# Fitting a helical minibinder to a single-stranded DNA-binding protein

The target is a single-stranded DNA-binding protein from Bacteroidota, possibly just one domain of it. The site is mostly β-strand, with adjoining loops and a mix of aromatic, polar and charged side chains.

Target sequence: MLKAQIIGHIGNDAFVHTNEAGSVANFSVAHSERWKDSKGVQKERTTWVSCSLFDKENVYPYLKKGQQVYVEGFPGAKQYKDREDKLIPQMTIRVNSIQLLGGAKSSGAGNDQETTAGATGAAAGNDVTDDLPF

Starting 80-residue binder: SLEEKREKIAKMIFDTLIKRGITDEEEIHNIILKAFRKYGEEGAADKMVKKVEKNLPKKESFFYIYIIGDAVNFLRRLNQ

The two are predicted to dock like this:
Amino acid sequence: MLKAQIIGHIGNDAFVHTNEAGSVANFSVAHSERWKDSKGVQKERTTWVSCSLFDKENVYPYLKKGQQVYVEGFPGAKQYKDREDKLIPQMTIRVNSIQLLGGAKSSGAGNDQETTAGATGAAAGNDVTDDLPF
Amino acid sequence: SLEEKREKIAKMIFDTLIKRGITDEEEIHNIILKAFRKYGEEGAADKMVKKVEKNLPKKESFFYIYIIGDAVNFLRRLNQ
Repeated sequence: MLKAQIIGHIGNDAFVHTNEAGSVANFSVAHSERWKDSKGVQKERTTWVSCSLFDKENVYPYLKKGQQVYVEGFPGAKQYKDREDKLIPQMTIRVNSIQLLGGAKSSGAGNDQETTAGATGAAAGNDVTDDLPF
Repeated sequence: SLEEKREKIAKMIFDTLIKRGITDEEEIHNIILKAFRKYGEEGAADKMVKKVEKNLPKKESFFYIYIIGDAVNFLRRLNQ
């Protein structure tokens, strides 16, 4: 088994497409870490992961910039080129399970989305049924 | 016009990928990124999606569309 997990915020509204063969949402998740070094200086590190979520059309409308998510799935790596043809490594996840986080937006309502998560779900575990393949 | 330019860009990328028989995901991604950086990303992306769906079987078109979407989101992230 090879699996990766991230909690972070969606960086841009997802690119969504649906046809008769299936559906997909492409989005990036940012995980930020902050700490003070031994000199008391604030430090910050942001890690980006490119996510692809297949065949979960009910979730796609909620994959908006700023939405906090828990994402779990199959990790990978790609190499993309920037404007100067320099290779930029990119971590990827093919999503198996996603939970929408955020106390204010989740408001405790059992939303129309089965993947809607309460803040406690993220803290104590996933309240959303995992969509692991059978 | 802008619309005609976007259509020409989409055709150029599509022809490049198909005529050269490029099937490697990373290679496809970088060709798309290079074109979108040079000419524009959102309008050409929509035209590419339509061209791919029109000219390829559904599963094959879905493969390219997935890569187009990933490329668009990558560029949006870098350009912010």

Each variant makes replacements in the working design, the best binder so far. All structures and changes in binding are computed predictions, unconfirmed by measurement.

## 1. What do T16→I and K34→R do?

Neither T16 in binder helix 1 nor K34 in helix 2 touches the target consistently.

Prediction: a large loss. No reliable binding pose emerges, which the original contacts do not explain.

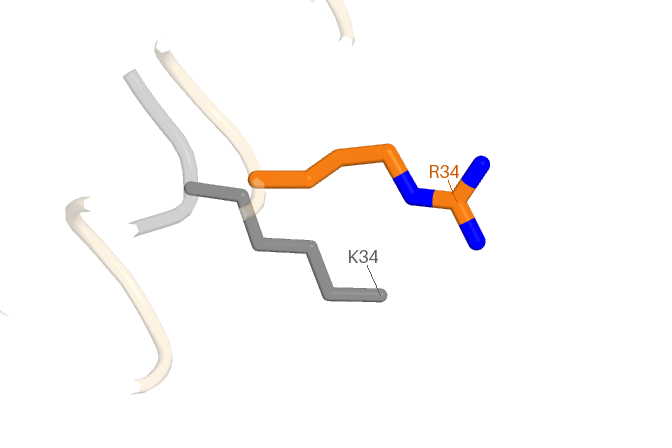
K34→R, with no target residue near enough to draw; close-ups show old side chains in gray, new ones in orange and target residues in blue. Here and below, any dashes link polar atoms that lie close in one sampled model; the discussion ignores those that don't recur across predictions.

## 2. What about K34→R with R77→Y?

K34 has no lasting partner. R77, in helix 4, lies against target W48 and hydrogen-bonds to target Q90.

Prediction: a loss. R34 finds no steady partner either. Y77 keeps the W48 contact but drops the hydrogen bond, a possible cost.

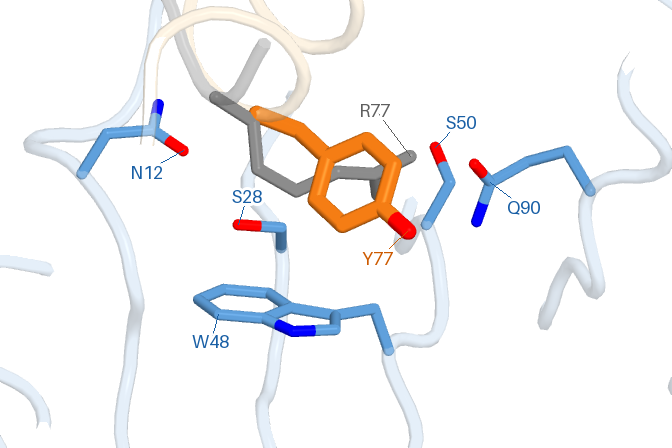
R77→Y near target W48 and Q90.

## 3. How do E26→S, R37→L and Q80→L fare?

In helix 2, E26 meets target K78 and the Q79 backbone, while R37 contacts target K81, D82 and R83. The binder's terminal Q80 only grazes the target.

Prediction: a large loss, with no dependable pose. Removing two charged, hydrogen-bonding side chains may loosen helix 2.

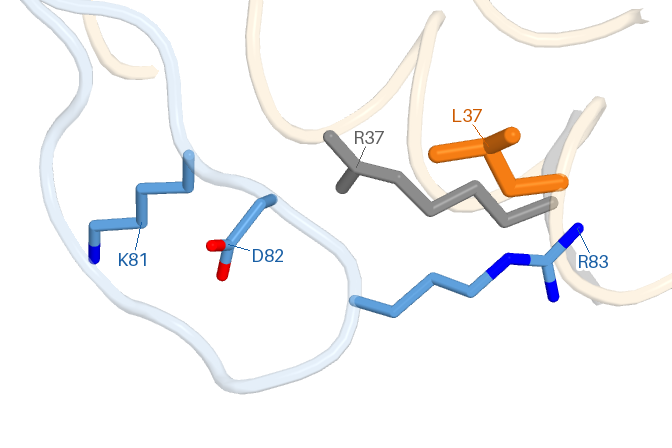
R37→L laid onto the earlier pose, near target K81, D82 and R83.

## 4. What follows from I65→N, N73→E and F74→K?

All sit in helix 4. I65 rests on target H17, N73 hydrogen-bonds to the target's N26 backbone, and F74 lies against target Y80.

Prediction: the loss is large and the pose uncertain. Losing two hydrophobic side chains while adding two charges may be too disruptive.

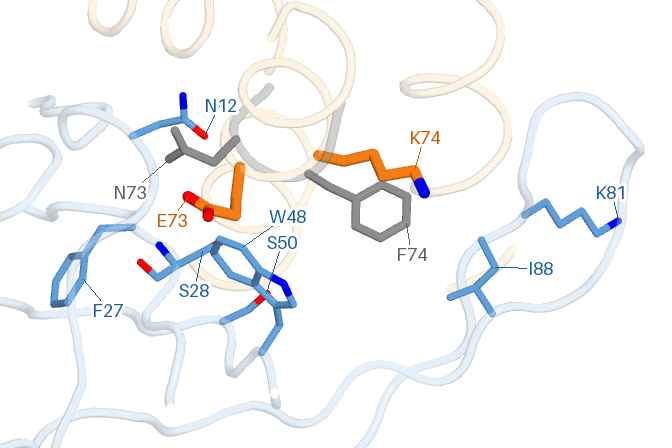
N73→E and F74→K laid onto the earlier pose, near target F27, S28 and W48.

## 5. What happens with K34→R, R37→D and V49→T?

K34 lacks a steady contact, and R37 meets target K81, D82 and R83. V49, in helix 3, brushes target F15 and H17.

Prediction: a gain, making this the working design. The pose shifts. D37 forms a salt bridge with target R83 and a hydrogen bond to target Y80, while R34 reaches target Y80 and the K81 and D82 backbone. T49 remains peripheral. Acid beside arginine plausibly helps, though no replacement is tested alone.

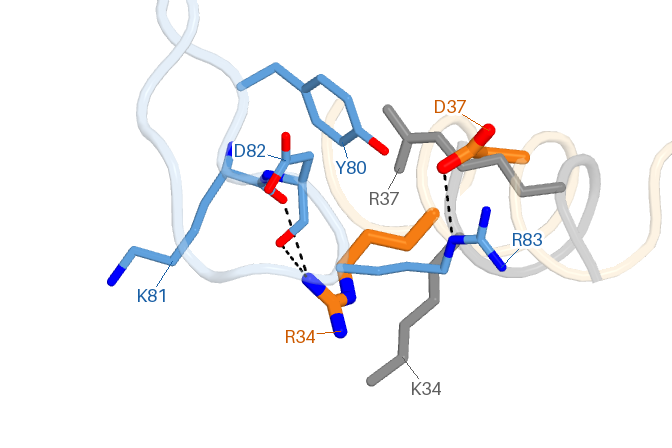
R37→D and K34→R beside target Y80, K81, D82 and R83.

## 6. Where do K58→L and K59→R lead?

In helix 4, the K58 backbone hydrogen-bonds to target N19, and K59 skims target A21.

Prediction: a large loss. The binder shifts, L58 settles against A21 without the N19 bond, and R59 has no steady partner. Leucine may suit this largely polar edge poorly.

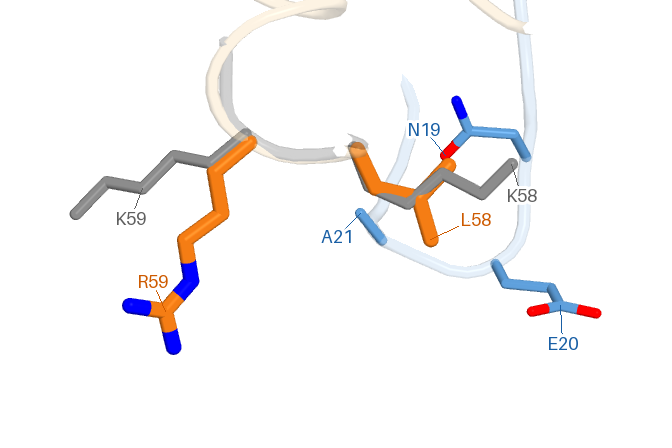
K58→L and K59→R near target N19, E20 and A21, with the old binder laid onto the new pose.

## 7. What do K38→N and S61→A change?

K38 in helix 2 only just reaches target R83, as S61 in helix 4 does target N19.

Prediction: a gain, and both are carried forward. The new residues stay marginal, so contacts offer no explanation. Less positive charge near R83, or alanine's preference for helices, could contribute.

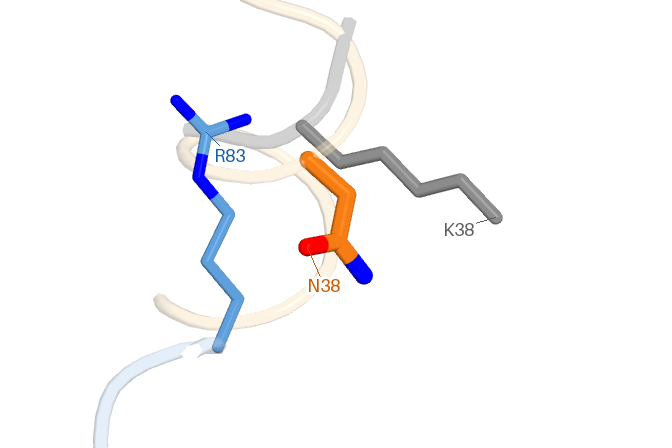
K38→N near target R83.

## 8. How about L33→F and L78→H?

L33 in helix 2 touches target Y80, and L78 in helix 4 touches target I88.

Prediction: essentially no change, so neither is kept. F33 spans target Y80 and Q90, and H78 moves to target W48. Lost contacts, including the salt bridge from binder D70 to target K78, may offset the additions.

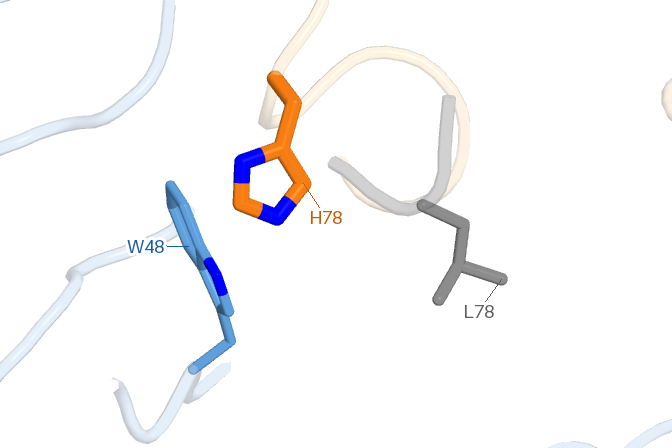
L78→H beside target W48, with the old binder laid onto the new pose.

## 9. What comes of N38→K and E53→D?

N38 grazes target R83. E53, in helix 3, hydrogen-bonds to target H17 and N19.

Prediction: a large loss, without a trustworthy pose. The shorter acid may struggle to bridge both partners, and the restored lysine may repel R83.

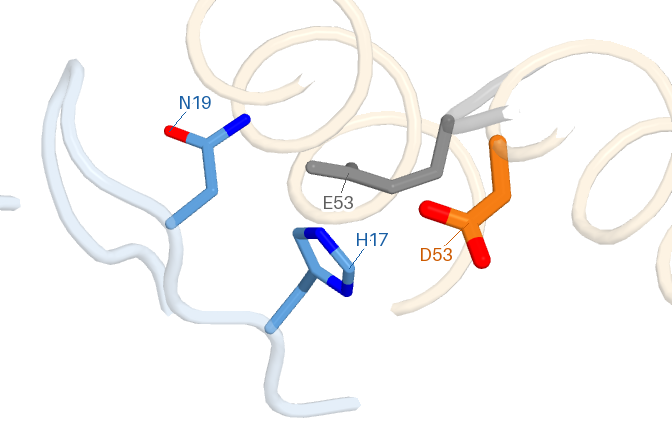
E53→D laid onto the earlier pose, near target H17 and N19.

## 10. What happens with T16→I and F62→L?

T16 lies away from the interface. F62, in helix 4, covers target N19, G22, S23, V24 and F54.

Prediction: a gain, giving a new working design. I16 makes no steady contact, and L62 touches only target G22 and S23. Elsewhere, binder T49, K58 and Y66 pick up target H17, N19 and S52, respectively. The smaller leucine may let its neighbours seat better, but credit cannot be assigned.

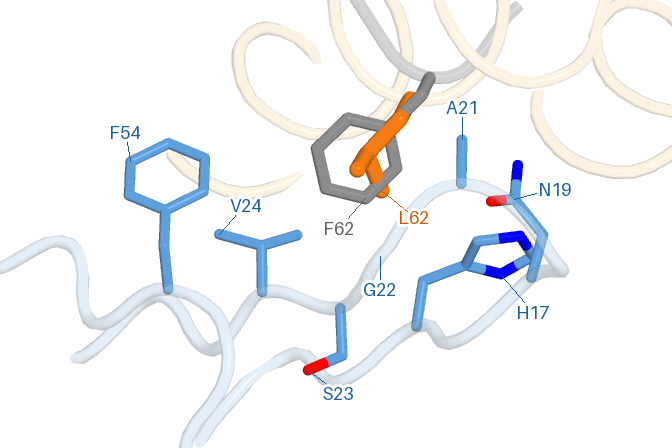
F62→L near target G22, S23, V24 and F54.

## 11. How does E53→D fare with R77→Y?

E53 hydrogen-bonds to target H17 and N19, while R77 leans on target W48.

Prediction: a loss. Y77 touches target W48 and Q90, but D53 keeps only its hydrogen bond to N19, merely resting against H17. Helix 2 also loses hydrogen bonds to target Q79 and Q90. These missing bonds may outweigh the added packing.

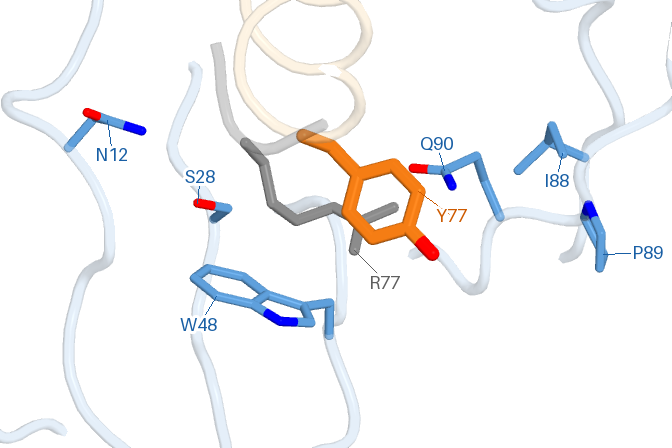
R77→Y near target W48, I88 and Q90.

## 12. And E53→P with R77→Y?

Again, E53 starts on target H17 and N19, and R77 on target W48.

Prediction: a large loss. The pose shifts and P53 loses both partners, while Y77 stays on W48. Only position 53 differs from variant 11, so proline accounts for the further drop, probably because its side chain cannot hydrogen-bond and it strains helices.

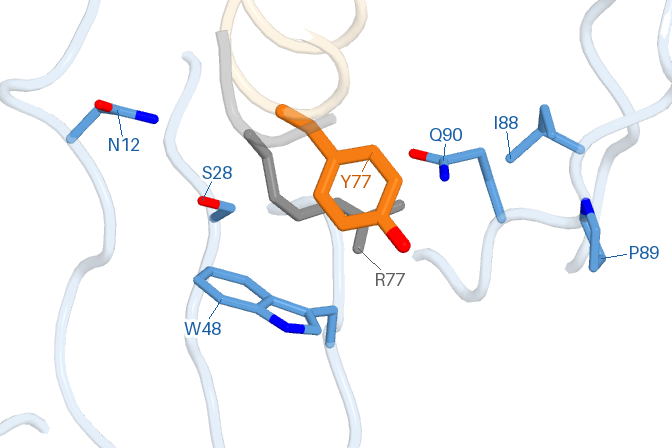
R77→Y near target N12, S28 and W48.

## 13. What if N38→K, E53→D and R77→Y combine?

N38 sits at the edge of target R83, E53 bonds to target H17 and N19, and R77 meets target W48.

Prediction: a large loss, with no convincing pose. Only K38 separates this from variant 11, so lysine costs something here. Repulsion from R83 is plausible, although earlier designs accommodate K38.

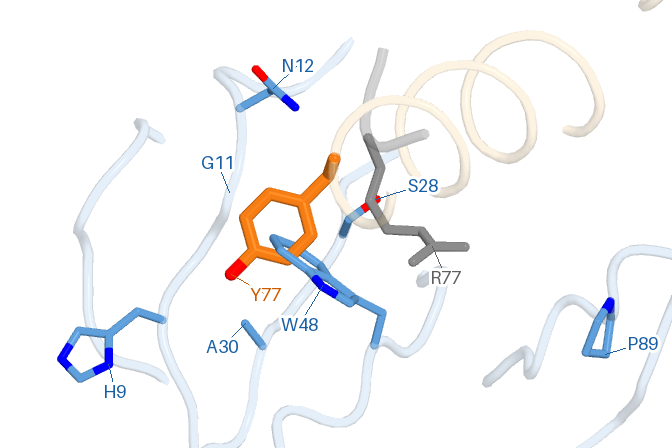
R77→Y laid onto the earlier pose, near target N12, S28 and W48.

## 14. What do D37→W, G69→H and R77→K do?

D37 engages target Y80 and R83, G69 in helix 4 skims target F15 and N26, and R77 contacts target W48.

Prediction: the loss is large, and the pose moves. W37 touches target K81, D82 and R83 but cannot form the salt bridge. H69 presses on F15 and N26, while K77 retains W48. Lost charge pairing and crowding are both possible causes.

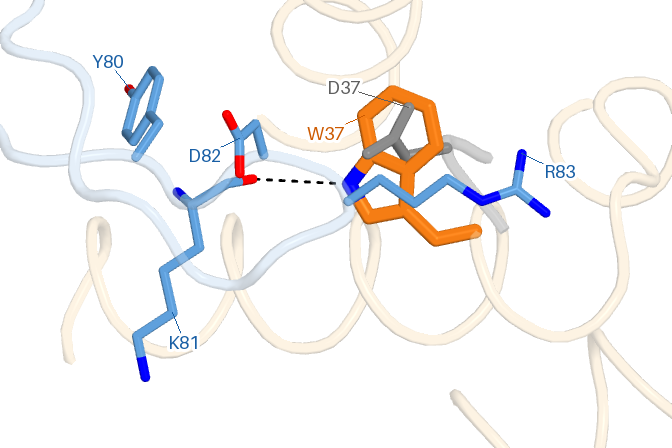
D37→W beside target Y80, K81, D82 and R83.

## 15. What about G69→D and N73→A?

G69 lightly touches target F15 and N26, and N73 hydrogen-bonds to that N26's backbone.

Prediction: a large loss. D69 meets F15 and N26, and A73 meets F15, giving up the hydrogen bond. As in variant 14, a side chain at position 69 may crowd the strand, though neither variant isolates it.

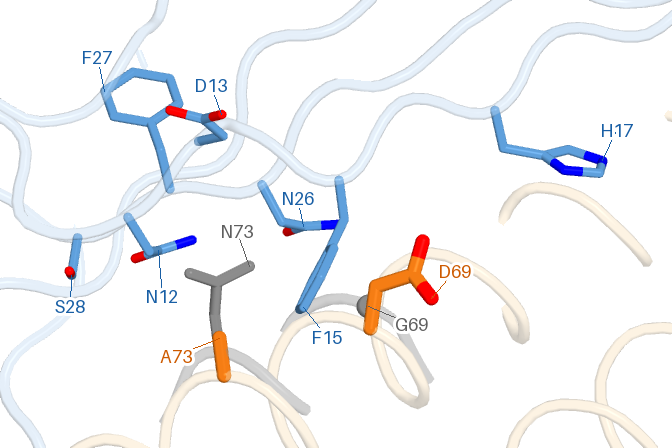
N73→A and G69→D near target F15, N26 and F27.

## 16. How do D37→E, Y66→N and F74→N fare?

D37 bonds to target Y80 and R83. In helix 4, Y66 contacts target V24, N26, S52 and F54, while F74 covers target Y80 and Q90.

Prediction: binding is about unchanged, and the working design stays. E37 preserves the R83 salt bridge. N66 hydrogen-bonds to target N26 and S52, and N74 to target Y80 and Q90. These bonds may compensate for the missing rings and for binder N73's lost backbone contact.

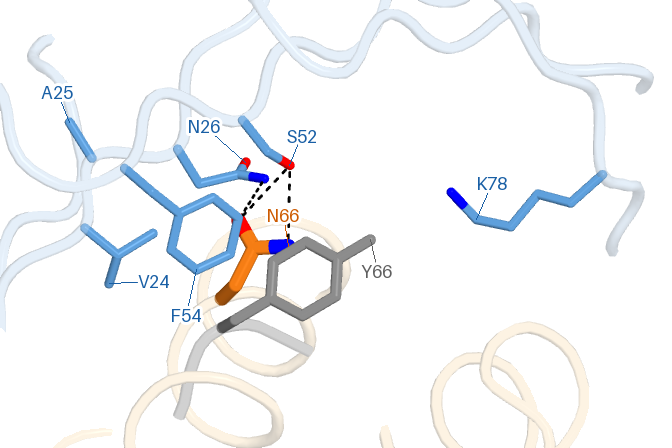
Y66→N among target V24, N26, S52 and F54.

## 17. What results from L33→I and R34→N?

L33 rests on target Y80, and R34 hydrogen-bonds to the target's K81 backbone.

Prediction: a loss. I33 leaves Y80 and only grazes K81, while N34 has no steady partner. Isoleucine's different branching and asparagine's shorter reach may weaken helix 2's hold.

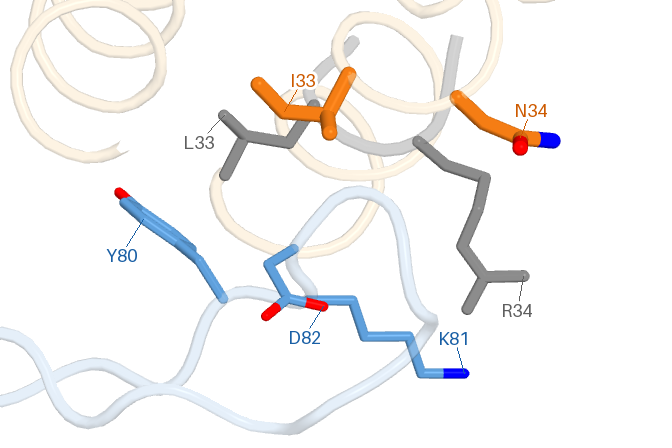
L33→I and R34→N near target Y80, K81 and D82.

## The best design

Variant 10 is the best overall, with a confidently modelled interface and a large predicted gain over the start. It carries T16→I, K34→R, R37→D, K38→N, V49→T, S61→A and F62→L. The first two also make up variant 1, a reminder that a replacement's predicted effect can depend on its background.

Final sequence: SLEEKREKIAKMIFDILIKRGITDEEEIHNIILRAFDNYGEEGAADKMTKKVEKNLPKKEALFYIYIIGDAVNFLRRLNQ

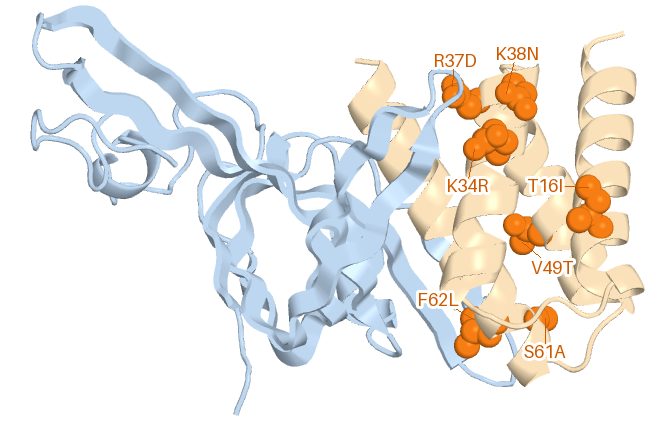
The final complex, with the target pale blue, the binder pale orange and side chains that differ from the start as orange spheres.

## What this target wants

The predictions favor complementary charge around target K78 and R83: binder acids at 25 and 70 for the lysine, and at 37 for the arginine, with neutral N38 alongside. Binder L33 and a long R34 hold the target's Y80 and K81, supported by hydrogen bonds from binder H29 and N30.

Across the site, binder E53 has the reach for both target H17 and N19. Helix 4 supplies hydrophobic L62, I65 and L78, tiny G69, hydrogen-bonding N73, and R77 against target W48. Binder positions 66 and 74 take aromatic rings, though asparagines do about as well in one combination.

The predictions disfavor proline at binder position 53 and, in at least one background, lysine at 38. More tentatively, since these replacements come in groups, they argue against aspartate at 53, tyrosine at 77, hydrophobic residues at 37 or 58, and added bulk at 69.